# Mutations in a nanobody designed against an ArsR family transcriptional regulator

The target was an ArsR family transcriptional regulator from Pseudomonadota.

Target sequence: MTPATHGPTPSEMDGLFAALGDSTRRGVFFALMEKEQSIGELAQPLGITLSGLGQHIRVLEAARLVRTRKVGRERRCAIDPDGLERLETFARLQRTLWRSRFDALRRVVEE

Starting nanobody (VHH), numbered sequentially along the chain: EVQLVESGGGLVQAGGSLRLSCVASGITFGSLLMAWYRQPPGNERDWVATILIGFINYADSVKGRFTVSRDNAKNTLYLQMNSLEPEDTATYYCWDNYNGIWGQGTLVTVSS

In silico complex, binder last:
């Protein structure tokens, strides 16, 4: 997928930060960064119920940080690469803007 | 090939402390999620504690008494067990999410 030339909208950023602002959802997210796996495989080692994990997965999926698909009787979960790219794009764009303002100020001072 | 080897078990009096170690041997690579489980005599294996980046969780029965930690340079997972009770008597296992493997276990016996 081609990197976006524009950052996430304010609403998209709200969703991303809300999704990752919970320690359990970060645990789910980082566990899925290791490998794709089913909800059943994740719940016990995270110390949470299947129902609670399902709710966390819905939030992560709505933020497009994870994807799910049904394979037989299992719901398999994986990282959504789009979510990581949106976070990277935001950070990159903000750093670029900050640097350009700093460089412009430097030129004024050096006159 | 990765193998997990637990050590540090033994006999300890109630109120005592032990530190368990789990060393991954073979090819060194990081797992973000590792866990401790225990199997009391005659019972099923129960989850005890989990550690990964940004997340640590404990079973209610051990919260405040047990601390899981990891030394990535030594490829070693630790379980510090304080204020041990006879109910903590079990074989303790470490588990690695990435490889889906278990160690052989280390026996902890807590006497009253």
């Amino acid at each position: 997928m081609t990197p976006a030339t524009h950052g996430p909208t304010p609403s998209e950023m709200d969703g991303l930060f809300a999704a990752l602002g919970d320690s359990t959802r970060r645990g789910v997210f980082f566990a899925l960064m290791e490998k794709e796996q089913s909800i059943g495989e994740l719940a016990q080692p995270l110390g949470i119920t299947l129902s609670g994990l399902g709710q966390h997965i819905r939030v992560l999926e709505a933020a497009r940080l994870v994807r799910t698909r049904k394979v037989g009787r299992e719901r398999r979960c994986a990282i959504d690469p789009d979510g990581l790219e949106r976070l990277e794009t935001f950070a990159r764009l903000q750093r670029t803007l900050w640097r350009s303002r700093f460089d412009a100020l430097r030129r004024v001072v050096e006159e | 090939e990765v193998q997990l080897v637990e050590s540090g078990g033994g006999l300890v009096q109630a109120g005592g402390s032990l530190r368990l170690s789990c060393v991954a041997s073979g090819i060194t690579f990081g797992s973000l999620l590792m866990a401790w489980y225990r199997q009391p005599p005659g019972n099923e294996r129960d989850w005890v504690a989990t550690i990964l980046i940004g997340f640590i969780n404990y079973a209610d029965s051990v919260k405040g008494r047990f601390t899981v930690s990891r030394d990535n340079a030594k490829n070693t997972l630790y379980l510090q067990m304080n204020s041990l009770e006879p109910e903590d008597t079990a074989t303790y296992y470490c588990w690695d999410n990435y490889n889906g493997i278990w160690g052989q276990g280390t026996l902890v016996t807590v006497s009253s």

All structures and binding changes described here were computed predictions, not experimental observations.

## Round 1: phenylalanine in place of Asn57

In the starting binder, Asn57 of CDR2 hydrogen-bonded to the backbone of target Leu46. Phenylalanine in its place was predicted to be unfavorable, and the starting design remained the current lead. The variant could not be placed reliably on the target, so the reason was uncertain, although a phenyl ring cannot supply the amide's hydrogen bond.

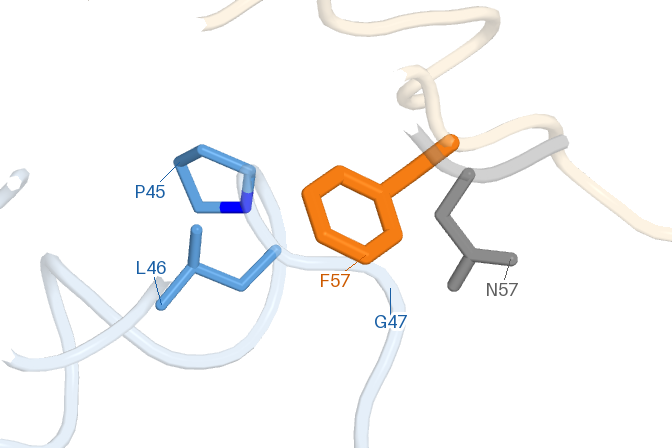
Phenylalanine in place of Asn57 near target Pro45, Leu46 and Gly47, with the old side chain gray, the new one orange and target residues blue. Dashes in these pictures mark polar contacts in a single prediction; the text follows the consensus of the predictions, so the two can differ.

## Round 2: isoleucine in place of Leu32 and phenylalanine in place of Leu33

Both CDR1 leucines formed backbone hydrogen bonds to target Glu34; Leu32 also rested against that residue, and Leu33 against target Ala31. Following the two mutations, the binder was predicted to bind more strongly and became the current lead.

Ile32 kept its predecessor's contacts, while Phe33 additionally reached target Pro45 and Leu46. Binder Asn97 gained a hydrogen bond to target Gln37. The ring plausibly covered more nonpolar surface, but neither mutation was tested alone.

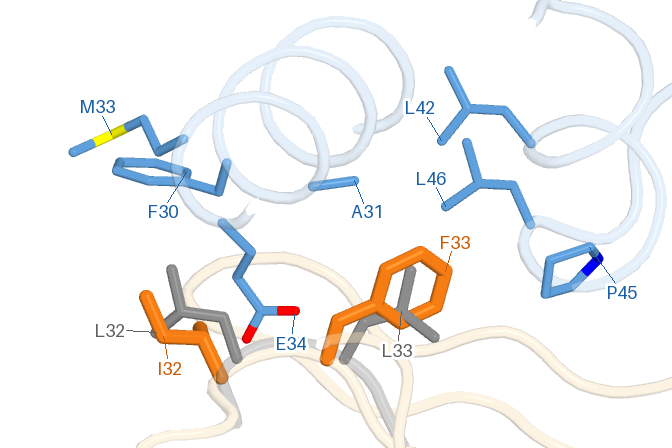
Isoleucine in place of Leu32 and phenylalanine in place of Leu33, with target Ala31, Glu34, Pro45 and Leu46.

## Round 3: valine in place of Leu52 and lysine in place of Tyr98

Binder Leu52 (CDR2) lay against target Gly27 and Phe30, and Tyr98 (CDR3) against target Glu34. The binder bearing both mutations outperformed the current lead in the predictions and replaced it.

Val52 touched the same residues, Lys98 added a backbone hydrogen bond to Glu34, and the binder's framework Tyr37 hydrogen-bonded to target Gln44. A positive charge may have suited the acidic Glu34, although no salt bridge appeared and the two contributions could not be separated.

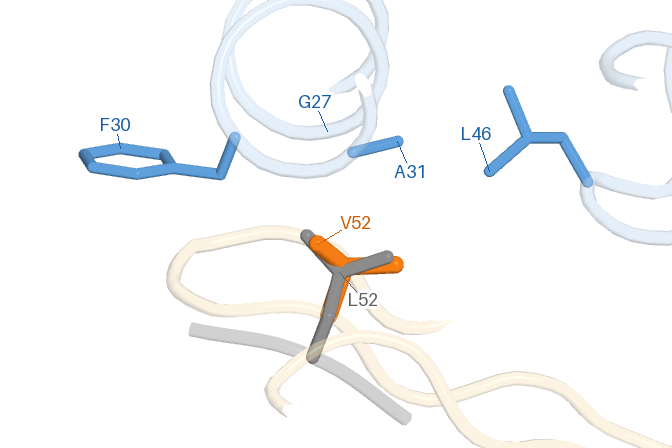
Valine in place of Leu52, with target Gly27, Phe30, Ala31 and Leu46.

## Round 4: tyrosine in place of Asn97

Asn97, in CDR3 of the binder, hydrogen-bonded to target Glu34 and Gln37 and, through its backbone, to Lys35. Here tyrosine lowered predicted binding and was not retained.

Tyr97 kept hydrogen bonding to Lys35 and spread across target Ala31, Glu34, Lys35, Gln37 and Leu42. However, the bonds to Glu34 and Gln37 disappeared, as did the backbone bond from binder Lys98 to Glu34. Broader contact apparently did not compensate for these polar interactions.

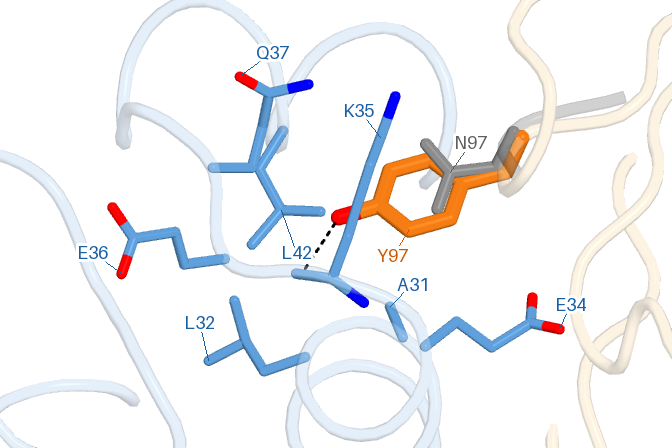
Tyrosine in place of Asn97, with target Ala31, Glu34, Lys35, Gln37 and Leu42.

## Round 5: tyrosine in place of Val52

Binder Val52 sat against Gly27 and Phe30 on a target helix. With tyrosine in its place, predicted affinity declined sharply from the current lead, and valine was kept.

Tyr52 retained those contacts and hydrogen-bonded to the backbone of target Ser23 and Gly27. Elsewhere, binder Tyr37 and Asn57 lost their bonds to target Gln44 and Gly47, respectively. The bulky ring probably shifted the binder in a site better suited to an aliphatic side chain.

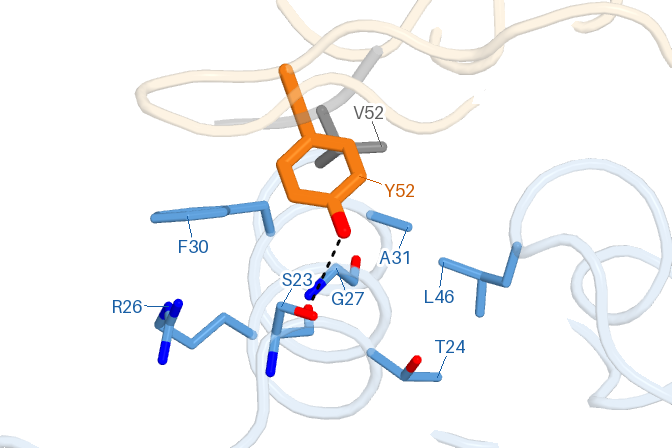
Tyrosine in place of Val52, with target Ser23, Gly27 and Phe30.

## Round 6: alanine in place of Ser31

Ser31, in CDR1 of the binder, only grazed target Glu34. The alanine variant kept about the same predicted affinity and was not carried forward. Ala31 of the binder was equally peripheral, suggesting that the serine hydroxyl contributed little.

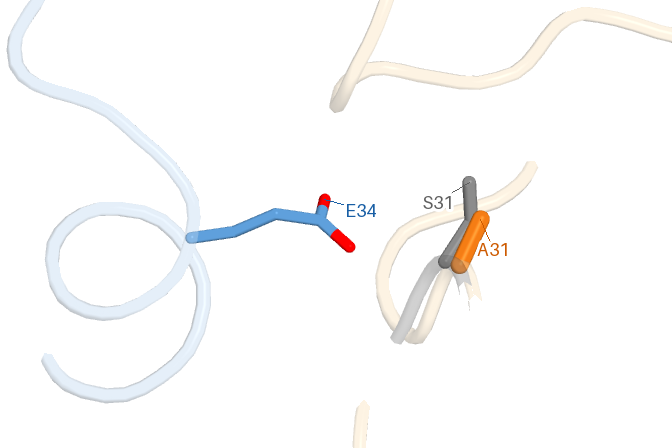
Alanine in place of Ser31, with target Glu34.

## Round 7: glutamine in place of both Asn57 and Asn97

In the current lead, Asn57 hydrogen-bonded to the backbone of target Leu46 and Gly47, while Asn97 engaged target Glu34, Lys35 and Gln37. The paired mutations were computed to be unfavorable and were discarded.

Gln57 lost its hydrogen bonds and only brushed the target. Gln97 still bonded to Glu34 and Gln37, but traded the backbone bond with Lys35 for one to the backbone of target Ala31. Binder Tyr37 also left target Gln44. The longer amides may have fitted less well, though neither could be blamed individually.

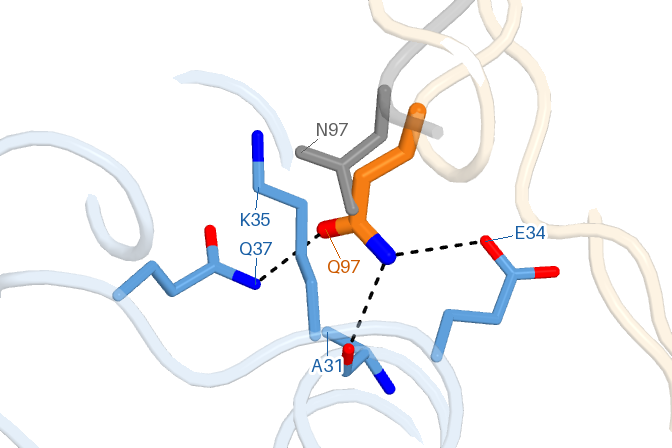
Glutamine in place of Asn97, with target Ala31, Glu34, Lys35 and Gln37.

## Round 8: isoleucine in place of Ser31

Binder Ser31 had only marginal contact with target Glu34. Following its mutation to isoleucine, the binder was expected to bind about as strongly as before, and serine stayed. Ile31 found no lasting partner, consistent with a position at the edge of the interface.

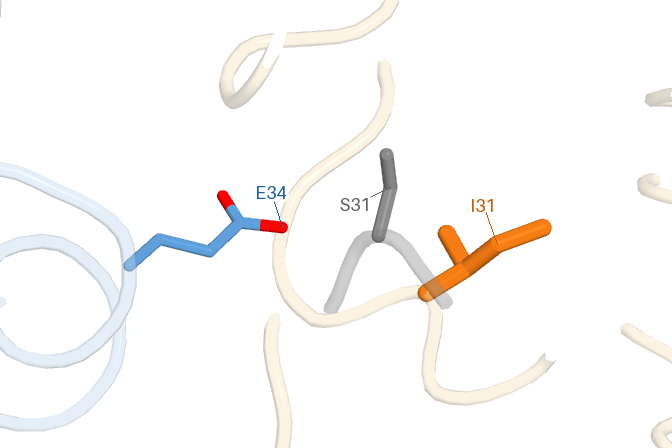
Isoleucine in place of Ser31, with target Glu34.

## Round 9: aspartate in place of Asn57

The amide of binder Asn57 bonded to the backbone of target Leu46 and Gly47. The binder bearing aspartate fell far below the current lead in predicted binding and was dropped.

No dependable binding arrangement emerged. Aspartate matches asparagine in size but is charged and cannot donate a side-chain hydrogen bond to a backbone carbonyl. Together with the phenylalanine and glutamine variants, this suggested a need for a short, neutral donor.

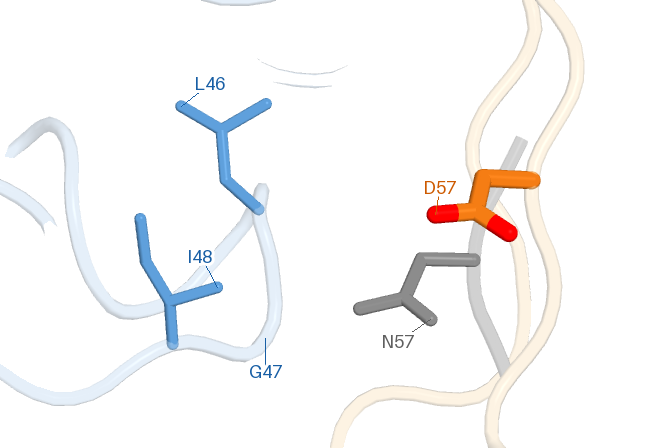
Aspartate in place of Asn57, with target Leu46, Gly47 and Ile48.

## Round 10: methionine in place of Ile32 and leucine in place of Val52

Binder Ile32 contacted target Phe30 and Glu34, with a backbone hydrogen bond to the latter, and Val52 contacted target Gly27 and Phe30. Here the mutations held predicted binding roughly steady, and neither was adopted.

Leu52 kept valine's partners, but Met32 hardly reached Glu34, and binder Tyr37 disengaged from target Gln44. The contacts did not explain why these losses cost so little.

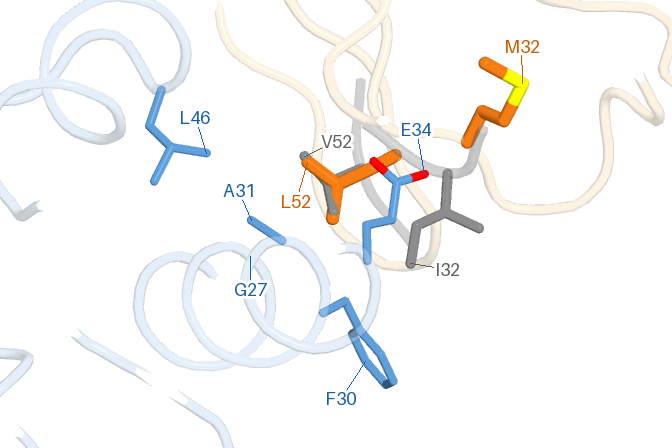
Methionine in place of Ile32 and leucine in place of Val52, with target Gly27, Phe30 and Glu34.

## Round 11: histidine in place of Gly54

Gly54, in CDR2 of the binder, lay at the fringe of target Ser23 and Arg26. Histidine in its place improved predicted affinity, and this variant became the current lead. His54 made no persistent target contact, leaving the gain unexplained; an effect on loop conformation was one possibility.

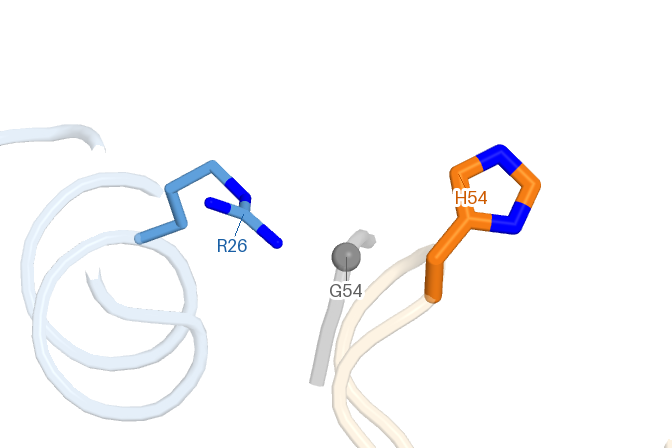
Histidine in place of Gly54, with target Arg26.

## Round 12: tryptophan in place of Phe55

Binder Phe55 (CDR2) rested on target Thr24, Gly27 and Leu46. The tryptophan variant gained predicted affinity and took over as the current lead.

Trp55 kept those contacts and extended to target Ser23. Nearby, binder Val52 shifted from target Gly27 to Ala31, while binder Ile32 and Thr50 lost touch with target Phe30 and Leu46, respectively. The larger indole probably covered more of the flat helix surface around Gly27, which has no side chain to obstruct it.

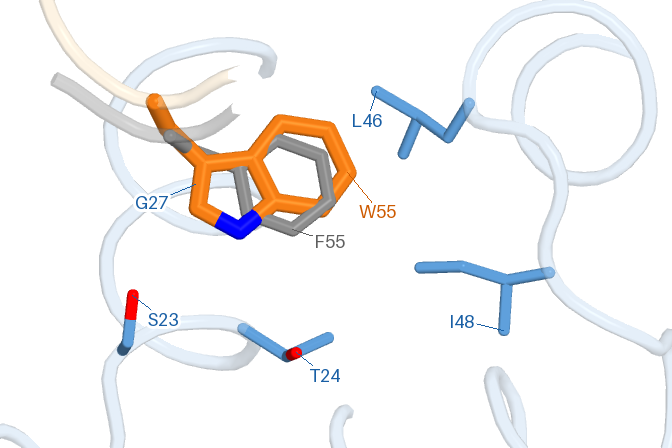
Tryptophan in place of Phe55, with target Ser23, Thr24, Gly27 and Leu46.

## Round 13: leucine in place of Ile32 and phenylalanine in place of Trp55

Binder Ile32 touched target Glu34 and bonded to it through the backbone, while Trp55 spanned target Ser23, Thr24, Gly27 and Leu46. Restoring both starting residues was predicted to be unfavorable, and the current lead stood.

Leu32 kept the Glu34 interactions and added target Phe30, whereas Phe55 no longer reached Ser23. Given round 12, the smaller ring was the likelier cause, though leucine's own effect was unresolved.

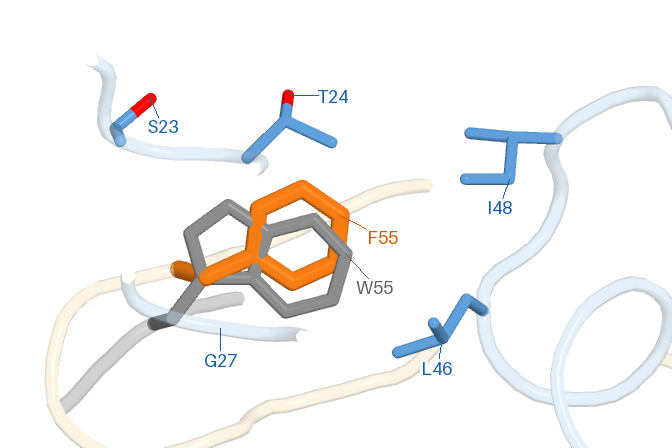
Phenylalanine in place of Trp55, with target Ser23, Thr24, Gly27 and Leu46.

## Round 14: histidine in place of both Phe33 and Asn97

Binder Phe33 covered target Ala31, Pro45 and Leu46, and Asn97 hydrogen-bonded to target Glu34, Lys35 and Gln37. Following these mutations, the binder was predicted to bind much more weakly, and both were rejected.

His97 preserved asparagine's hydrogen bonds, but His33 retained only Leu46. A smaller, more polar ring on this nonpolar patch was a plausible liability, although a cost from His97 could not be excluded.

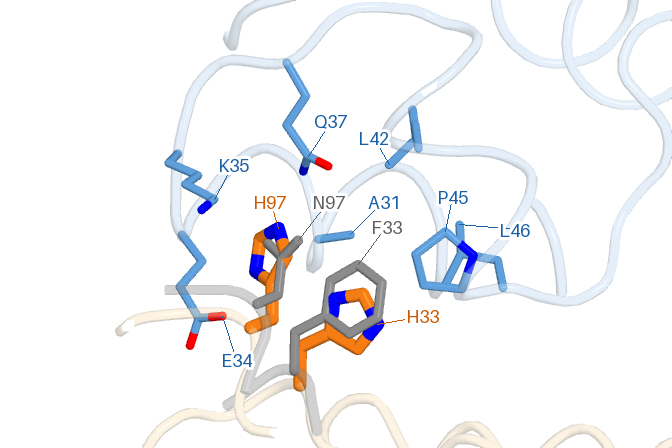
Histidine in place of Phe33 and Asn97, with target Ala31, Glu34, Lys35, Gln37, Pro45 and Leu46.

## Round 15: phenylalanine in place of Trp55 and tyrosine in place of Lys98

Binder Trp55 lay across target Ser23, Thr24, Gly27 and Leu46, while Lys98 contacted target Glu34 and formed a backbone hydrogen bond to it. The binder bearing both reversions underperformed the current lead in the predictions and was set aside.

Tyr98 kept both Glu34 interactions, so that bond did not require lysine. Phe55 again lost Ser23. Removing tryptophan could have accounted for the decline, leaving the value of lysine's charge uncertain.

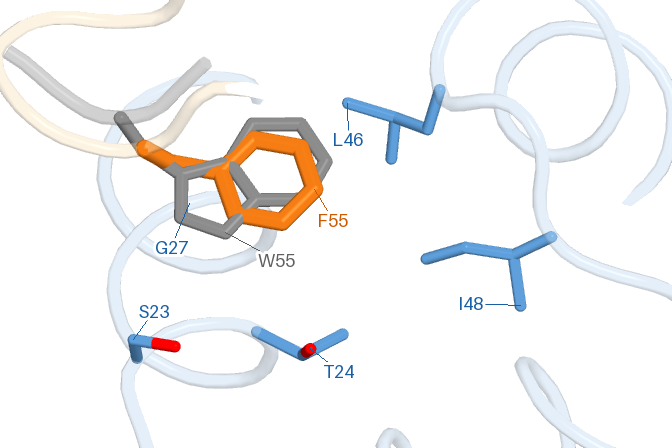
Phenylalanine in place of Trp55, with target Ser23, Thr24, Gly27 and Leu46.

## Round 16: glutamate in place of Asn97

Binder Asn97 linked target Glu34, Lys35 and Gln37 through hydrogen bonds. Here glutamate lowered predicted binding greatly, and asparagine was retained.

Glu97 formed a salt bridge with Lys35 and still bonded to Gln37, but its negative charge sat close to Glu34. Binder Lys98 also lost its backbone bond to Glu34. Repulsion and the lost bonds probably outweighed the new salt bridge.

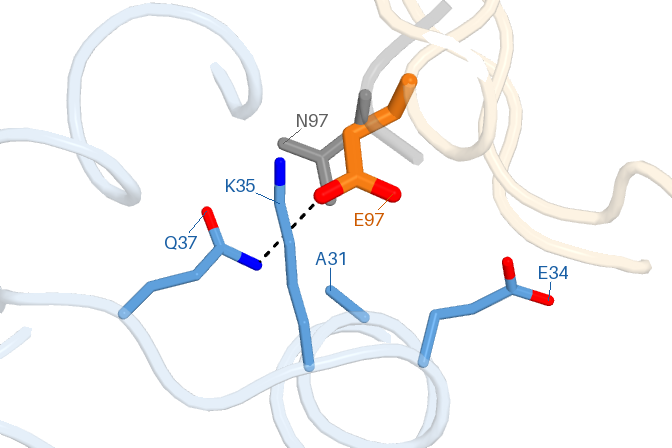
Glutamate in place of Asn97, with target Glu34, Lys35 and Gln37.

## Final design

The best design came from round 12 and carried Ile32, Phe33, Val52, His54, Trp55 and Lys98. It was predicted to bind far better than the starting nanobody, with a confidently modelled interface.

Final sequence: EVQLVESGGGLVQAGGSLRLSCVASGITFGSIFMAWYRQPPGNERDWVATIVIHWINYADSVKGRFTVSRDNAKNTLYLQMNSLEPEDTATYYCWDNKNGIWGQGTLVTVSS

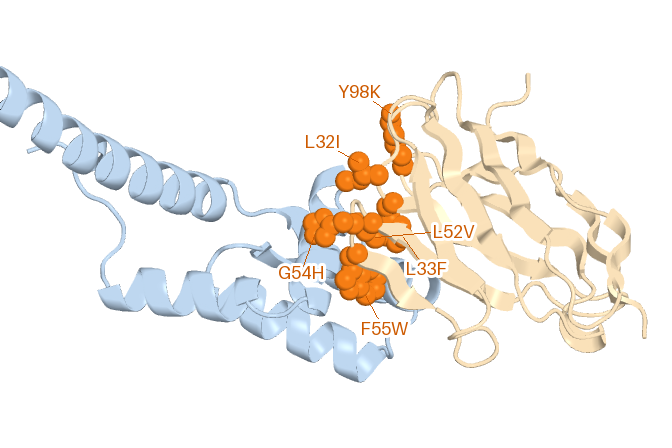
The final complex, with the target pale blue, the binder pale orange and side chains differing from the start shown as orange spheres.

## What the predictions favored against this target

The predictions favored nonpolar coverage of the target's helices. This meant tryptophan at binder position 55 over target Ser23, Thr24, Gly27 and Leu46, and valine or leucine at 52 against target Phe30. Phenylalanine at 33 bridged target Ala31, Pro45 and Leu46, though it was only tested in paired mutations. Binder Tyr37, Trp47, Thr50 and Trp95 engaged target Gln44 or Pro45, and binder Ile53 touched Phe30, but none was varied.

At the polar sites, short neutral amides were preferred: binder Asn57 for the backbone of target Leu46 and Gly47, and Asn97 for target Glu34, Lys35 and Gln37. Binder positions 32 and 98 held Glu34 through their backbones, with less clear side-chain preferences. Histidine was favored over glycine at 54 without a steady contact, and position 31 was indifferent to the mutations tried.

The predictions argued against tyrosine at 52, large aromatic replacements for either asparagine and, most strongly at those two positions, negative charge. Extra contacts did not help predicted binding when they displaced the existing hydrogen bonds.